A nanobody against a bacterial HicB-like antitoxin

The target, a bacterial HicB-like antitoxin domain-containing protein (possibly one domain of it): MKTFGRIYRAIVEPDDPKGFVAILPAIPGLVAHGDSEETAVGLLRELLRNRLVQLEGAGQSLPEDNIQIVWDEEDEEAGAKLITVEV

The starting nanobody: QVQLVESGGGLVQAGGSLRLSCTASGRTFNIIAMAWFRQAPGKEREFLATVRLSLNITYYMDSVKGRFTISRDKGKNTVYLQMDSLKPEDTAVYYCTALDKDLGEGLYWGQGTQVTVSS

The site combined a hydrophobic surface with charged edges. The binder's CDR2 covered target Ile11, Ile23 and Ile69, paired with the backbone of the strand carrying Val70, and reached the acidic Glu13 and Asp75. Its framework rested on target Pro28, Ile67 and Gln68. CDR3 lay along target Gly29 to Val31, with salt bridges to Asp15 and Arg51.

Residues are numbered sequentially along each chain, without an antibody numbering scheme. All structures and outcomes here were predicted by computation, and none was checked in an experiment.

1. The first design made I57F in CDR2, where the isoleucine lay against target Ile11, Trp71 and Asp75. It was predicted to bind worse than the start, which remained the working design. Phe57 touched target Asp75 and Ala80 but left Ile11 and Trp71, suggesting that the ring sat poorly in that hydrophobic space.

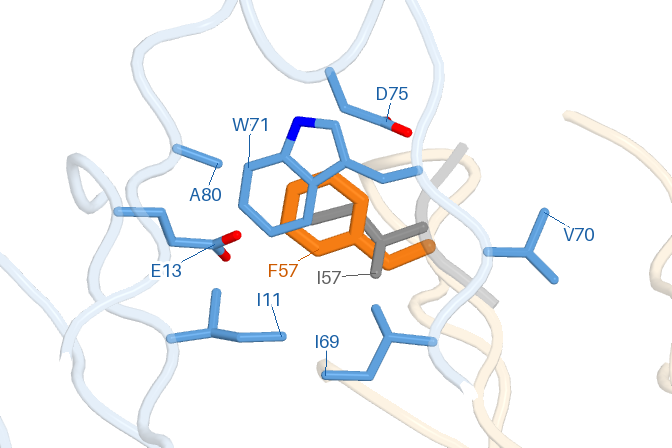
I57F near target Ile11, Trp71, Asp75 and Ala80, with the old side chain gray, the new one orange and target residues blue. Dashes in these pictures mark polar contacts in a single prediction; some don't hold up in repeat predictions, and the text doesn't count them.

2. N56R, G104M and L107F came together. Asn56 had a backbone hydrogen bond to target Asp75, Gly104 grazed target Gly29, Val31 and Leu47, and Leu107 covered target Pro28 and Gly29. The design underperformed in silico and was dropped. Arg56 added salt bridges to target Asp72 and Glu74, Met104 made little contact, and Phe107 kept the leucine's partners. These contacts did not explain the decline.

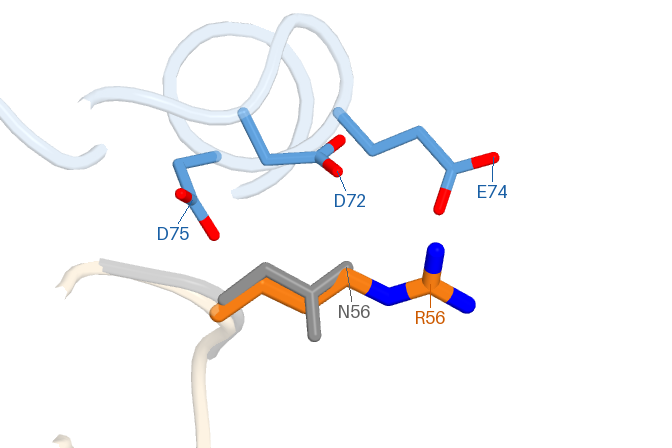
N56R beside target Asp72, Glu74 and Asp75.

3. T58A, K101R and L107E altered residues that, respectively, paired with the backbone of target Val70, formed a salt bridge with Asp15, and covered Pro28 and Gly29. The modelled interaction got weaker. The pairing and bridge survived, but Glu107 had no stable contact, and binder Gly106 lost its backbone bond to target Gly29. A charge beside this nonpolar loop may have been responsible, though it was not tested alone.

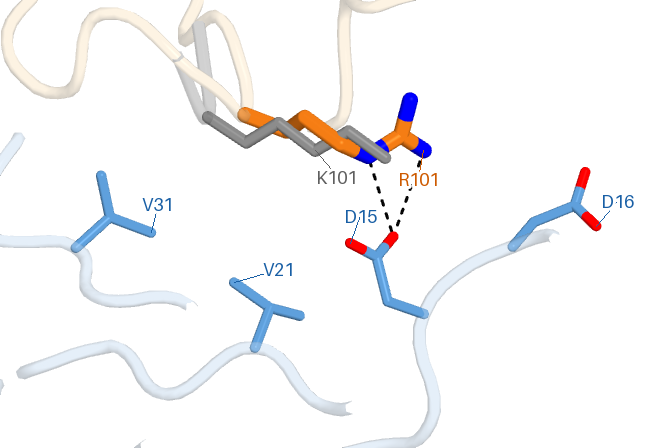
K101R with target Asp15, Asp16, Val21 and Val31.

4. N56K replaced only the asparagine bonded to target Asp75. Predicted binding was essentially unchanged, so the start stayed in place. Lys56 kept the backbone bond and added a salt bridge to target Glu74. Such bridges compete with water and may bring little net gain.

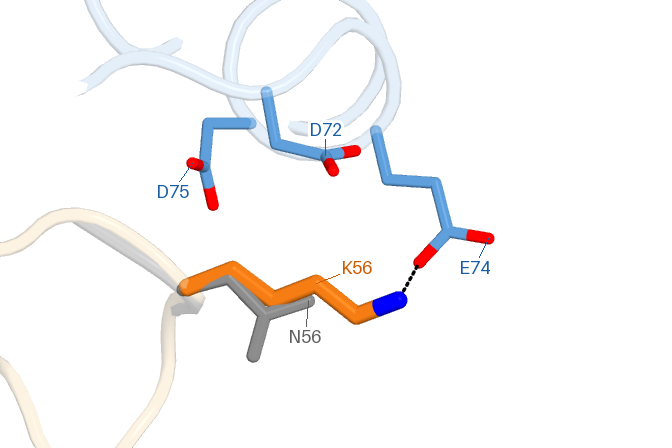
N56K beside target Asp72, Glu74 and Asp75.

5. This design combined T58Y, Y59L and G104Y. Thr58 paired with target Val70, Tyr59 spanned target Ile11, Ile23, Pro25, Ile67 and Ile69, and Gly104 made only glancing contact. The set was expected to hurt and was not kept. Tyr58 and Tyr104 added packing against target Val70 and Leu47, but Leu59 fell short of Ile11 and Ile23, and binder Gly106 lost its backbone bond. Poorer coverage of the hydrophobic patch was a plausible cause.

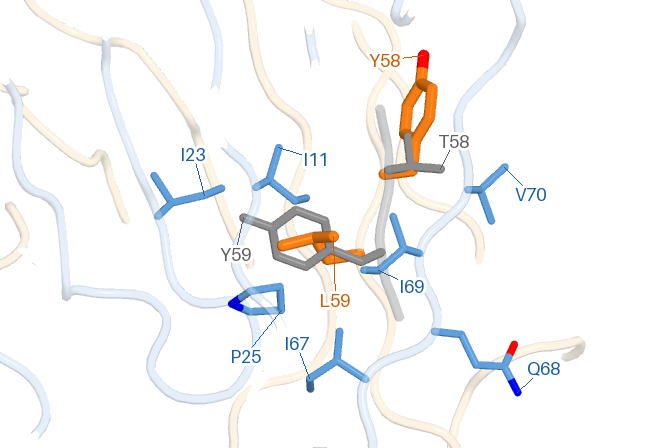
Y59L and T58Y with target Ile11, Ile23, Pro25 and Ile67 to Val70.

6. T58N, Y59T and K101N changed the same CDR2 pair, along with the lysine bridging to target Asp15. The design was predicted to bind far worse. It could not be placed reliably on the target, so no new contacts could be read. Losing both the aromatic ring and the positive charge may have weakened two separate anchors.

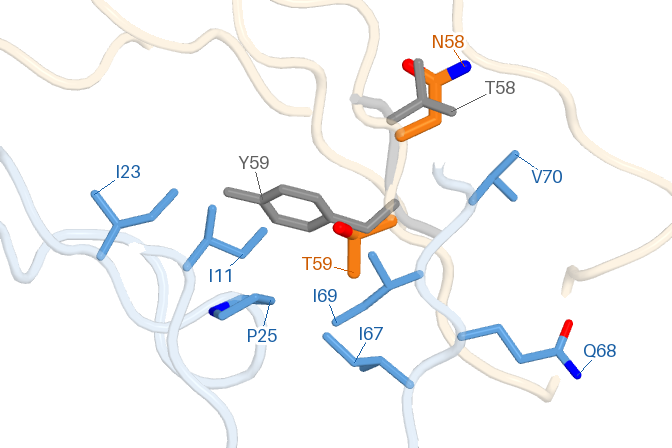
Y59T and T58N with target Ile11, Ile23, Pro25 and Ile67 to Val70.

7. E105D shortened the CDR3 acid that lay against target Leu30 and formed a salt bridge with Arg51. It was predicted to bind more tightly and became the working design. Asp105 kept both contacts, so they offered no clear explanation. With one less methylene, it might pay a smaller price for being held still.

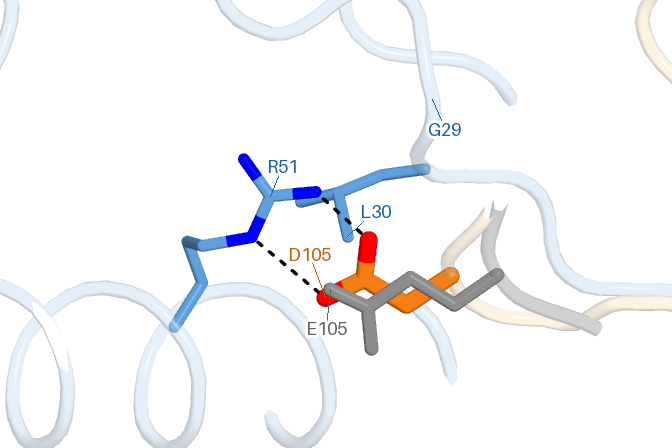
E105D beside target Gly29, Leu30 and Arg51.

8. L55H, N56R and G104F followed. In the working design, Leu55 touched target Glu13, Asn56 hydrogen-bonded to target Glu74 and Asp75, and Gly104 paired with the backbone of target Val31. The modelled interaction became much weaker. His55 bonded to target Glu13 and Arg56 bridged to Glu74, while Phe104 reached target Leu47 but lost the Val31 pairing. That loss may have mattered, although Arg56 had also been present in design 2.

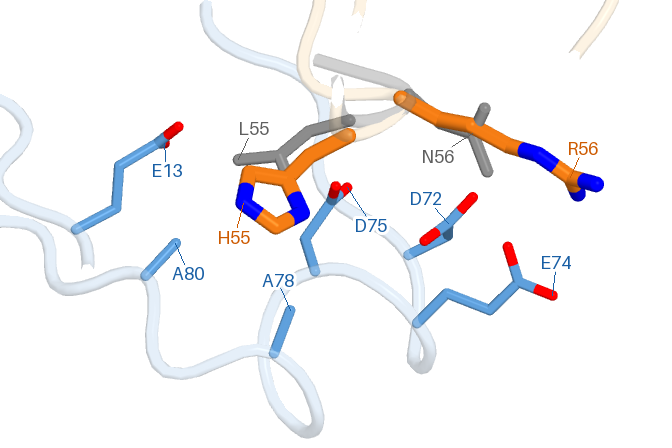
N56R and L55H near target Glu13, Glu74, Asp75 and Ala78.

9. T58I replaced the threonine paired with target Val70. It performed about the same in silico and was not adopted. Ile58 kept the hydrogen bond, which joined the two backbones and probably had no need of the threonine hydroxyl.

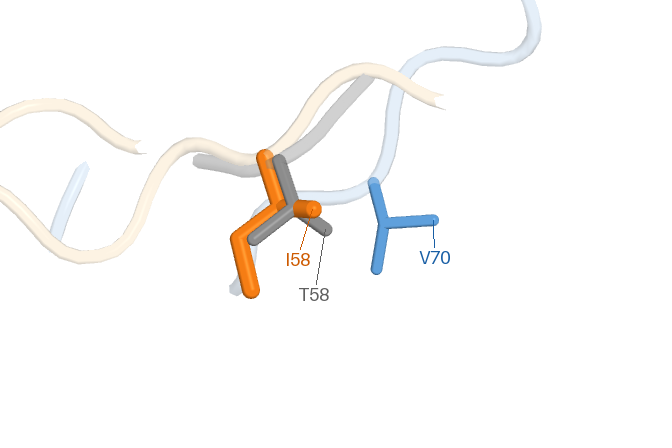
T58I beside target Val70.

10. I57V and L99R were combined with the reversion D105E. Ile57 had touched target Ile11, Trp71 and Asp75, Leu99 had covered target Gly29 and Val31, and Asp105 had engaged target Leu30 and Arg51. Predicted binding fell sharply, and no dependable arrangement of the complex emerged. Putting arginine against a nonpolar surface was one suspect, but the design also trimmed a hydrophobic side chain and undid the earlier gain.

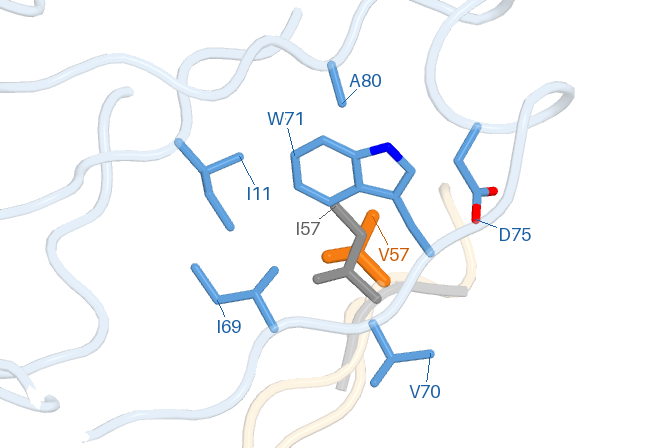
I57V with target Ile11, Ile69, Trp71 and Asp75.

11. S54A removed the hydroxyl from a CDR2 serine that only brushed target Glu13. The modelled interaction held level, and serine was retained. Ala54 made no lasting contact, consistent with a position that contributed little.

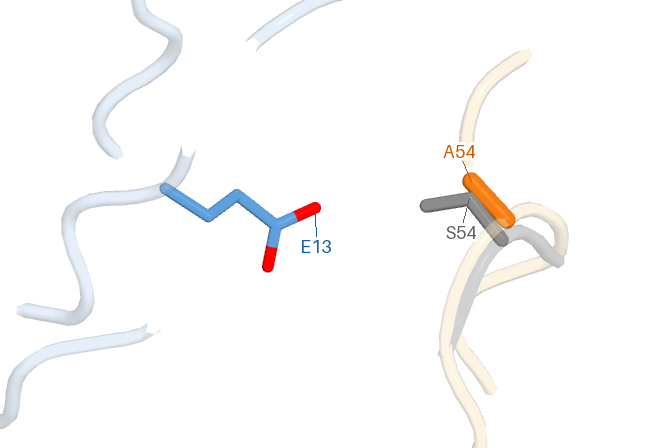
S54A near target Glu13.

12. G104Y was now tried alone, at the glycine paired with target Val31. It was expected neither to help nor to hurt, and was left out. Tyr104 kept the backbone bond and reached target Leu47, while binder Lys101 gained contact with target His33. The position apparently had room for a ring, although extra contact did not ensure a gain.

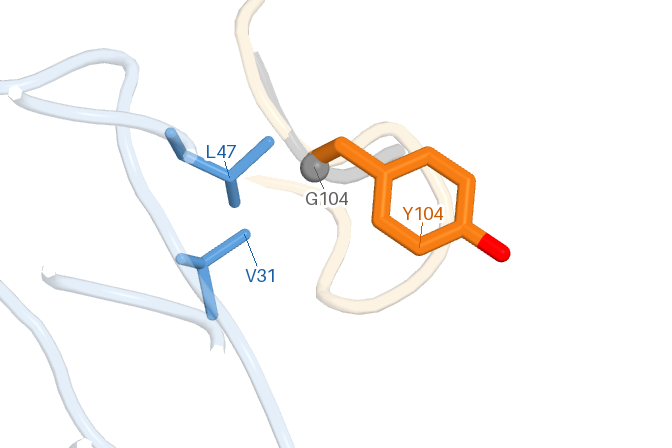
G104Y with target Val31 and Leu47.

13. S54D, D105E and G106A changed the serine near target Glu13, the acid bridging to target Arg51, and the glycine paired with target Gly29. This design underperformed badly in silico. Glu105 kept the bridge, but Asp54 had no stable partner, Ala106 lost the backbone bond, and binder Asp62 let go of target Gln68. The loop may need glycine's flexibility at 106, though the reversion or repulsion from target Glu13 could also have contributed.

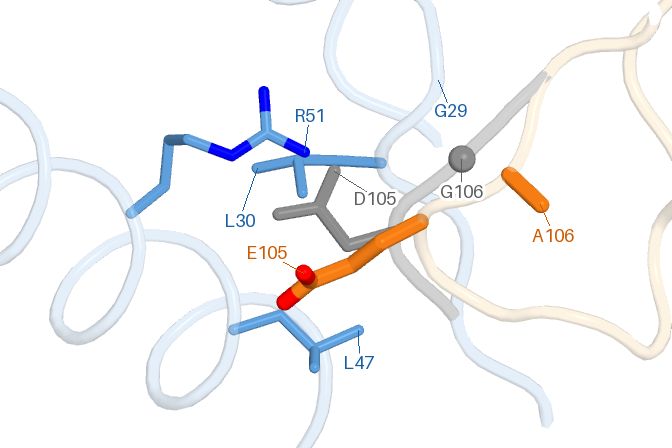
D105E and G106A with target Gly29, Leu30, Leu47 and Arg51.

14. I32V, D102E and G104P came next. Ile32 in CDR1 grazed target Val21, Ile23 and Val31, binder Asp102 had no regular partner, and Gly104 paired with target Val31. The combination was predicted to bind better, and all three entered the working design. Val32 remained peripheral, Glu102 hydrogen-bonded to target His33, and Pro104 met target Leu47 while keeping the Val31 bond. Binder Lys101 also touched His33. A longer acid and a stiffer loop may both have helped, but no replacement was isolated.

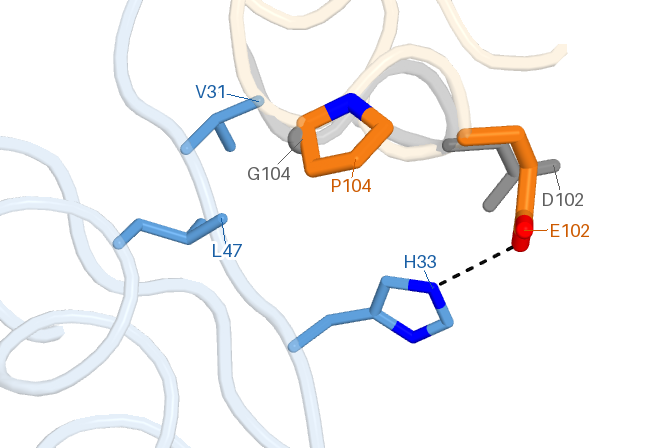
G104P and D102E with target Val31, His33 and Leu47.

15. S54N, I57Y and D105R replaced a serine now hydrogen-bonded to target Glu13, the isoleucine against target Ile11, Trp71 and Asp75, and the acid facing target Arg51. The design was predicted to bind more weakly. Tyr57 kept its partners and bonded to Glu13, but Asn54 lost contact, Arg105 lost the salt bridge, and binder Tyr59 left target Ile11. Repulsion between Arg105 and target Arg51 was a likely contributor.

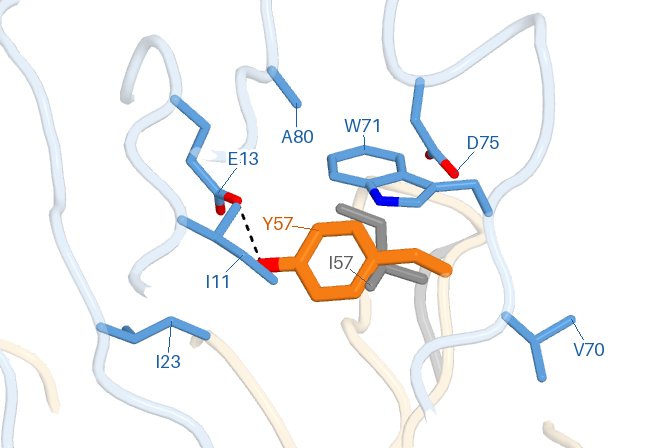
I57Y among target Ile11, Glu13, Trp71 and Asp75.

16. T58V, Y59L and D105N altered the residues facing target Val70, the isoleucine-rich patch and Arg51, respectively. A much weaker modelled interaction resulted. Val58 kept its pairing, but Leu59 again missed target Ile11 and Ile23, and neutral Asn105 made only faint contacts. CDR3 also lost its backbone bonds to target Gly29 and Val31, suggesting that the salt bridge had helped seat the loop.

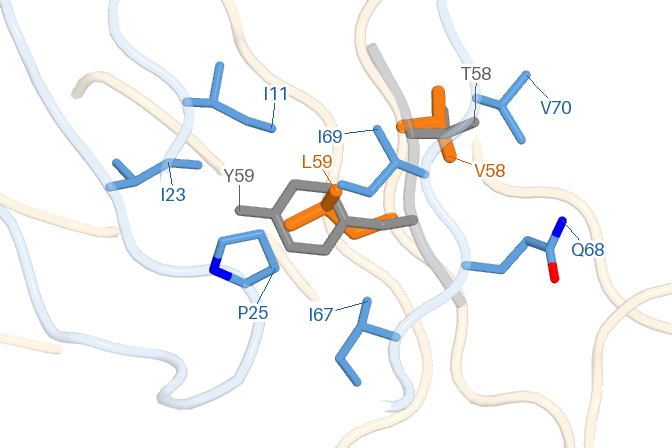
Y59L and T58V with target Ile11, Ile23, Pro25 and Ile67 to Val70.

17. K101P replaced the lysine that bridged to target Asp15 and touched His33. This single replacement was expected to hurt greatly. Pro101 lay against target Val31 and His33, but the bridge was gone, as were the bonds from binder Glu102 to His33 and binder Pro104 to Val31. Proline probably distorted the loop as well as removing its positive charge.

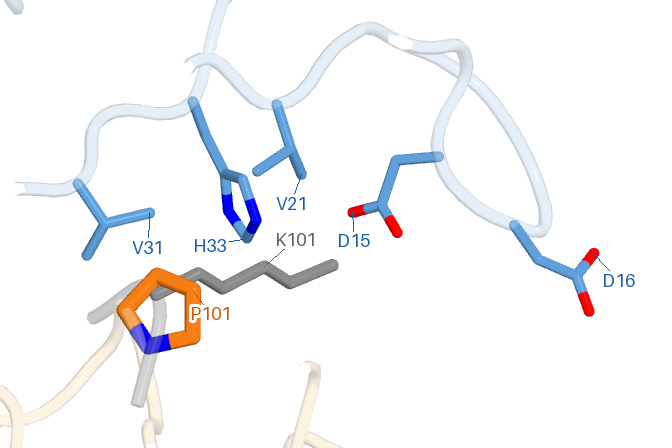
K101P with target Asp15, Val31 and His33.

18. L55G removed a CDR2 side chain that rested on target Glu13. It outperformed the working design in silico and was carried forward. Gly55 only grazed target Asp75, while binder Asn56 gained a hydrogen bond to target Asp72 and binder Ser54 lost its bond to Glu13. Glycine may have relaxed the turn while removing a greasy group from acidic surroundings.

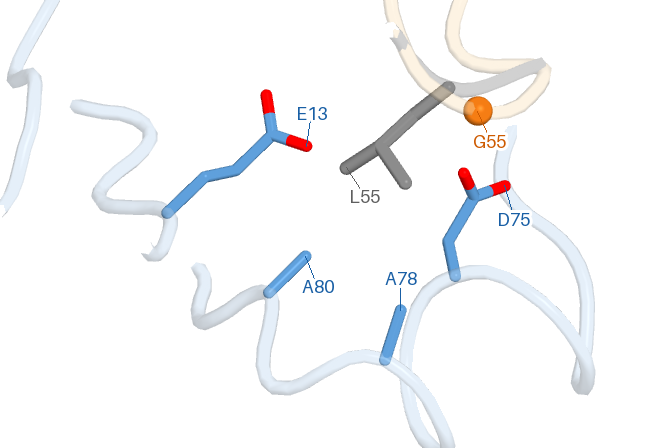
L55G near target Glu13, Asp75, Ala78 and Ala80.

19. R52M replaced the arginine that lay against target Ile23 and formed a salt bridge with Glu13. Predicted binding stayed about the same, so arginine remained. Met52 touched target Ile11, Glu13 and Ile23, and binder Ser54 regained its bond to Glu13. These gains may have offset the lost bridge.

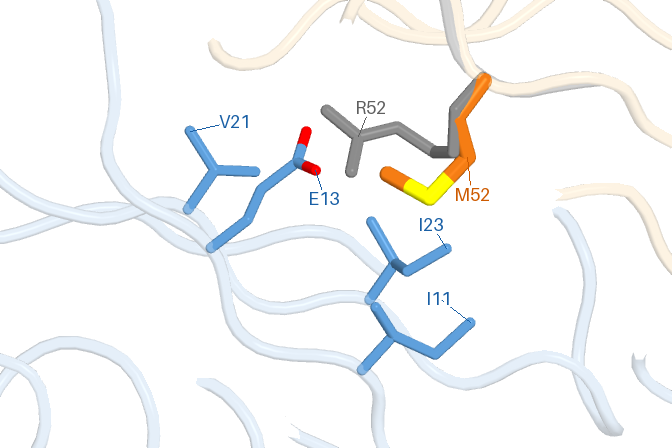
R52M with target Ile11, Glu13, Val21 and Ile23.

The best overall was design 18, carrying I32V, L55G, D102E, G104P and E105D. It was predicted to bind far better than the start, and its interface was modelled with confidence.

Its sequence: QVQLVESGGGLVQAGGSLRLSCTASGRTFNIVAMAWFRQAPGKEREFLATVRLSGNITYYMDSVKGRFTISRDKGKNTVYLQMDSLKPEDTAVYYCTALDKELPDGLYWGQGTQVTVSS

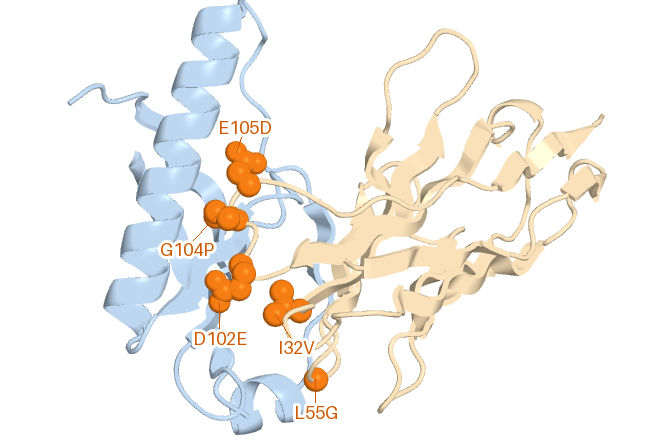
The whole final complex, with the target pale blue, the binder pale orange and the side chains that differ from the start as orange spheres.

For this target, the predictions favored hydrophobic coverage beside backbone pairing. In CDR2, that meant Ile57 against target Ile11 and Trp71, and the broad ring of Tyr59 across the isoleucine-rich patch, although Tyr59 was never replaced alone. Binder positions 58 and 60 paired with the target strand, and 58 accepted threonine or isoleucine. Glycine was preferred to leucine at binder position 55, while 52 took arginine or methionine.

In CDR3, the predictions favored Lys101 facing target Asp15, the short acid Asp105 facing target Arg51, and intact backbone bonds from binder positions 104 and 106 to target Val31 and Gly29. Binder Glu102 and Pro104 were favored as a group with Val32. Support for keeping nonpolar Leu99 and Leu107 and flexible Gly106 likewise came only from combined replacements.

The clearest replacements to avoid in the binder were phenylalanine at 57 and proline at 101. Designs that shrank Tyr59, removed the acid at 105, or put a charge at 99 or 107 were also disfavored, and adding a positive charge at 56 brought no predicted benefit despite its new salt bridges.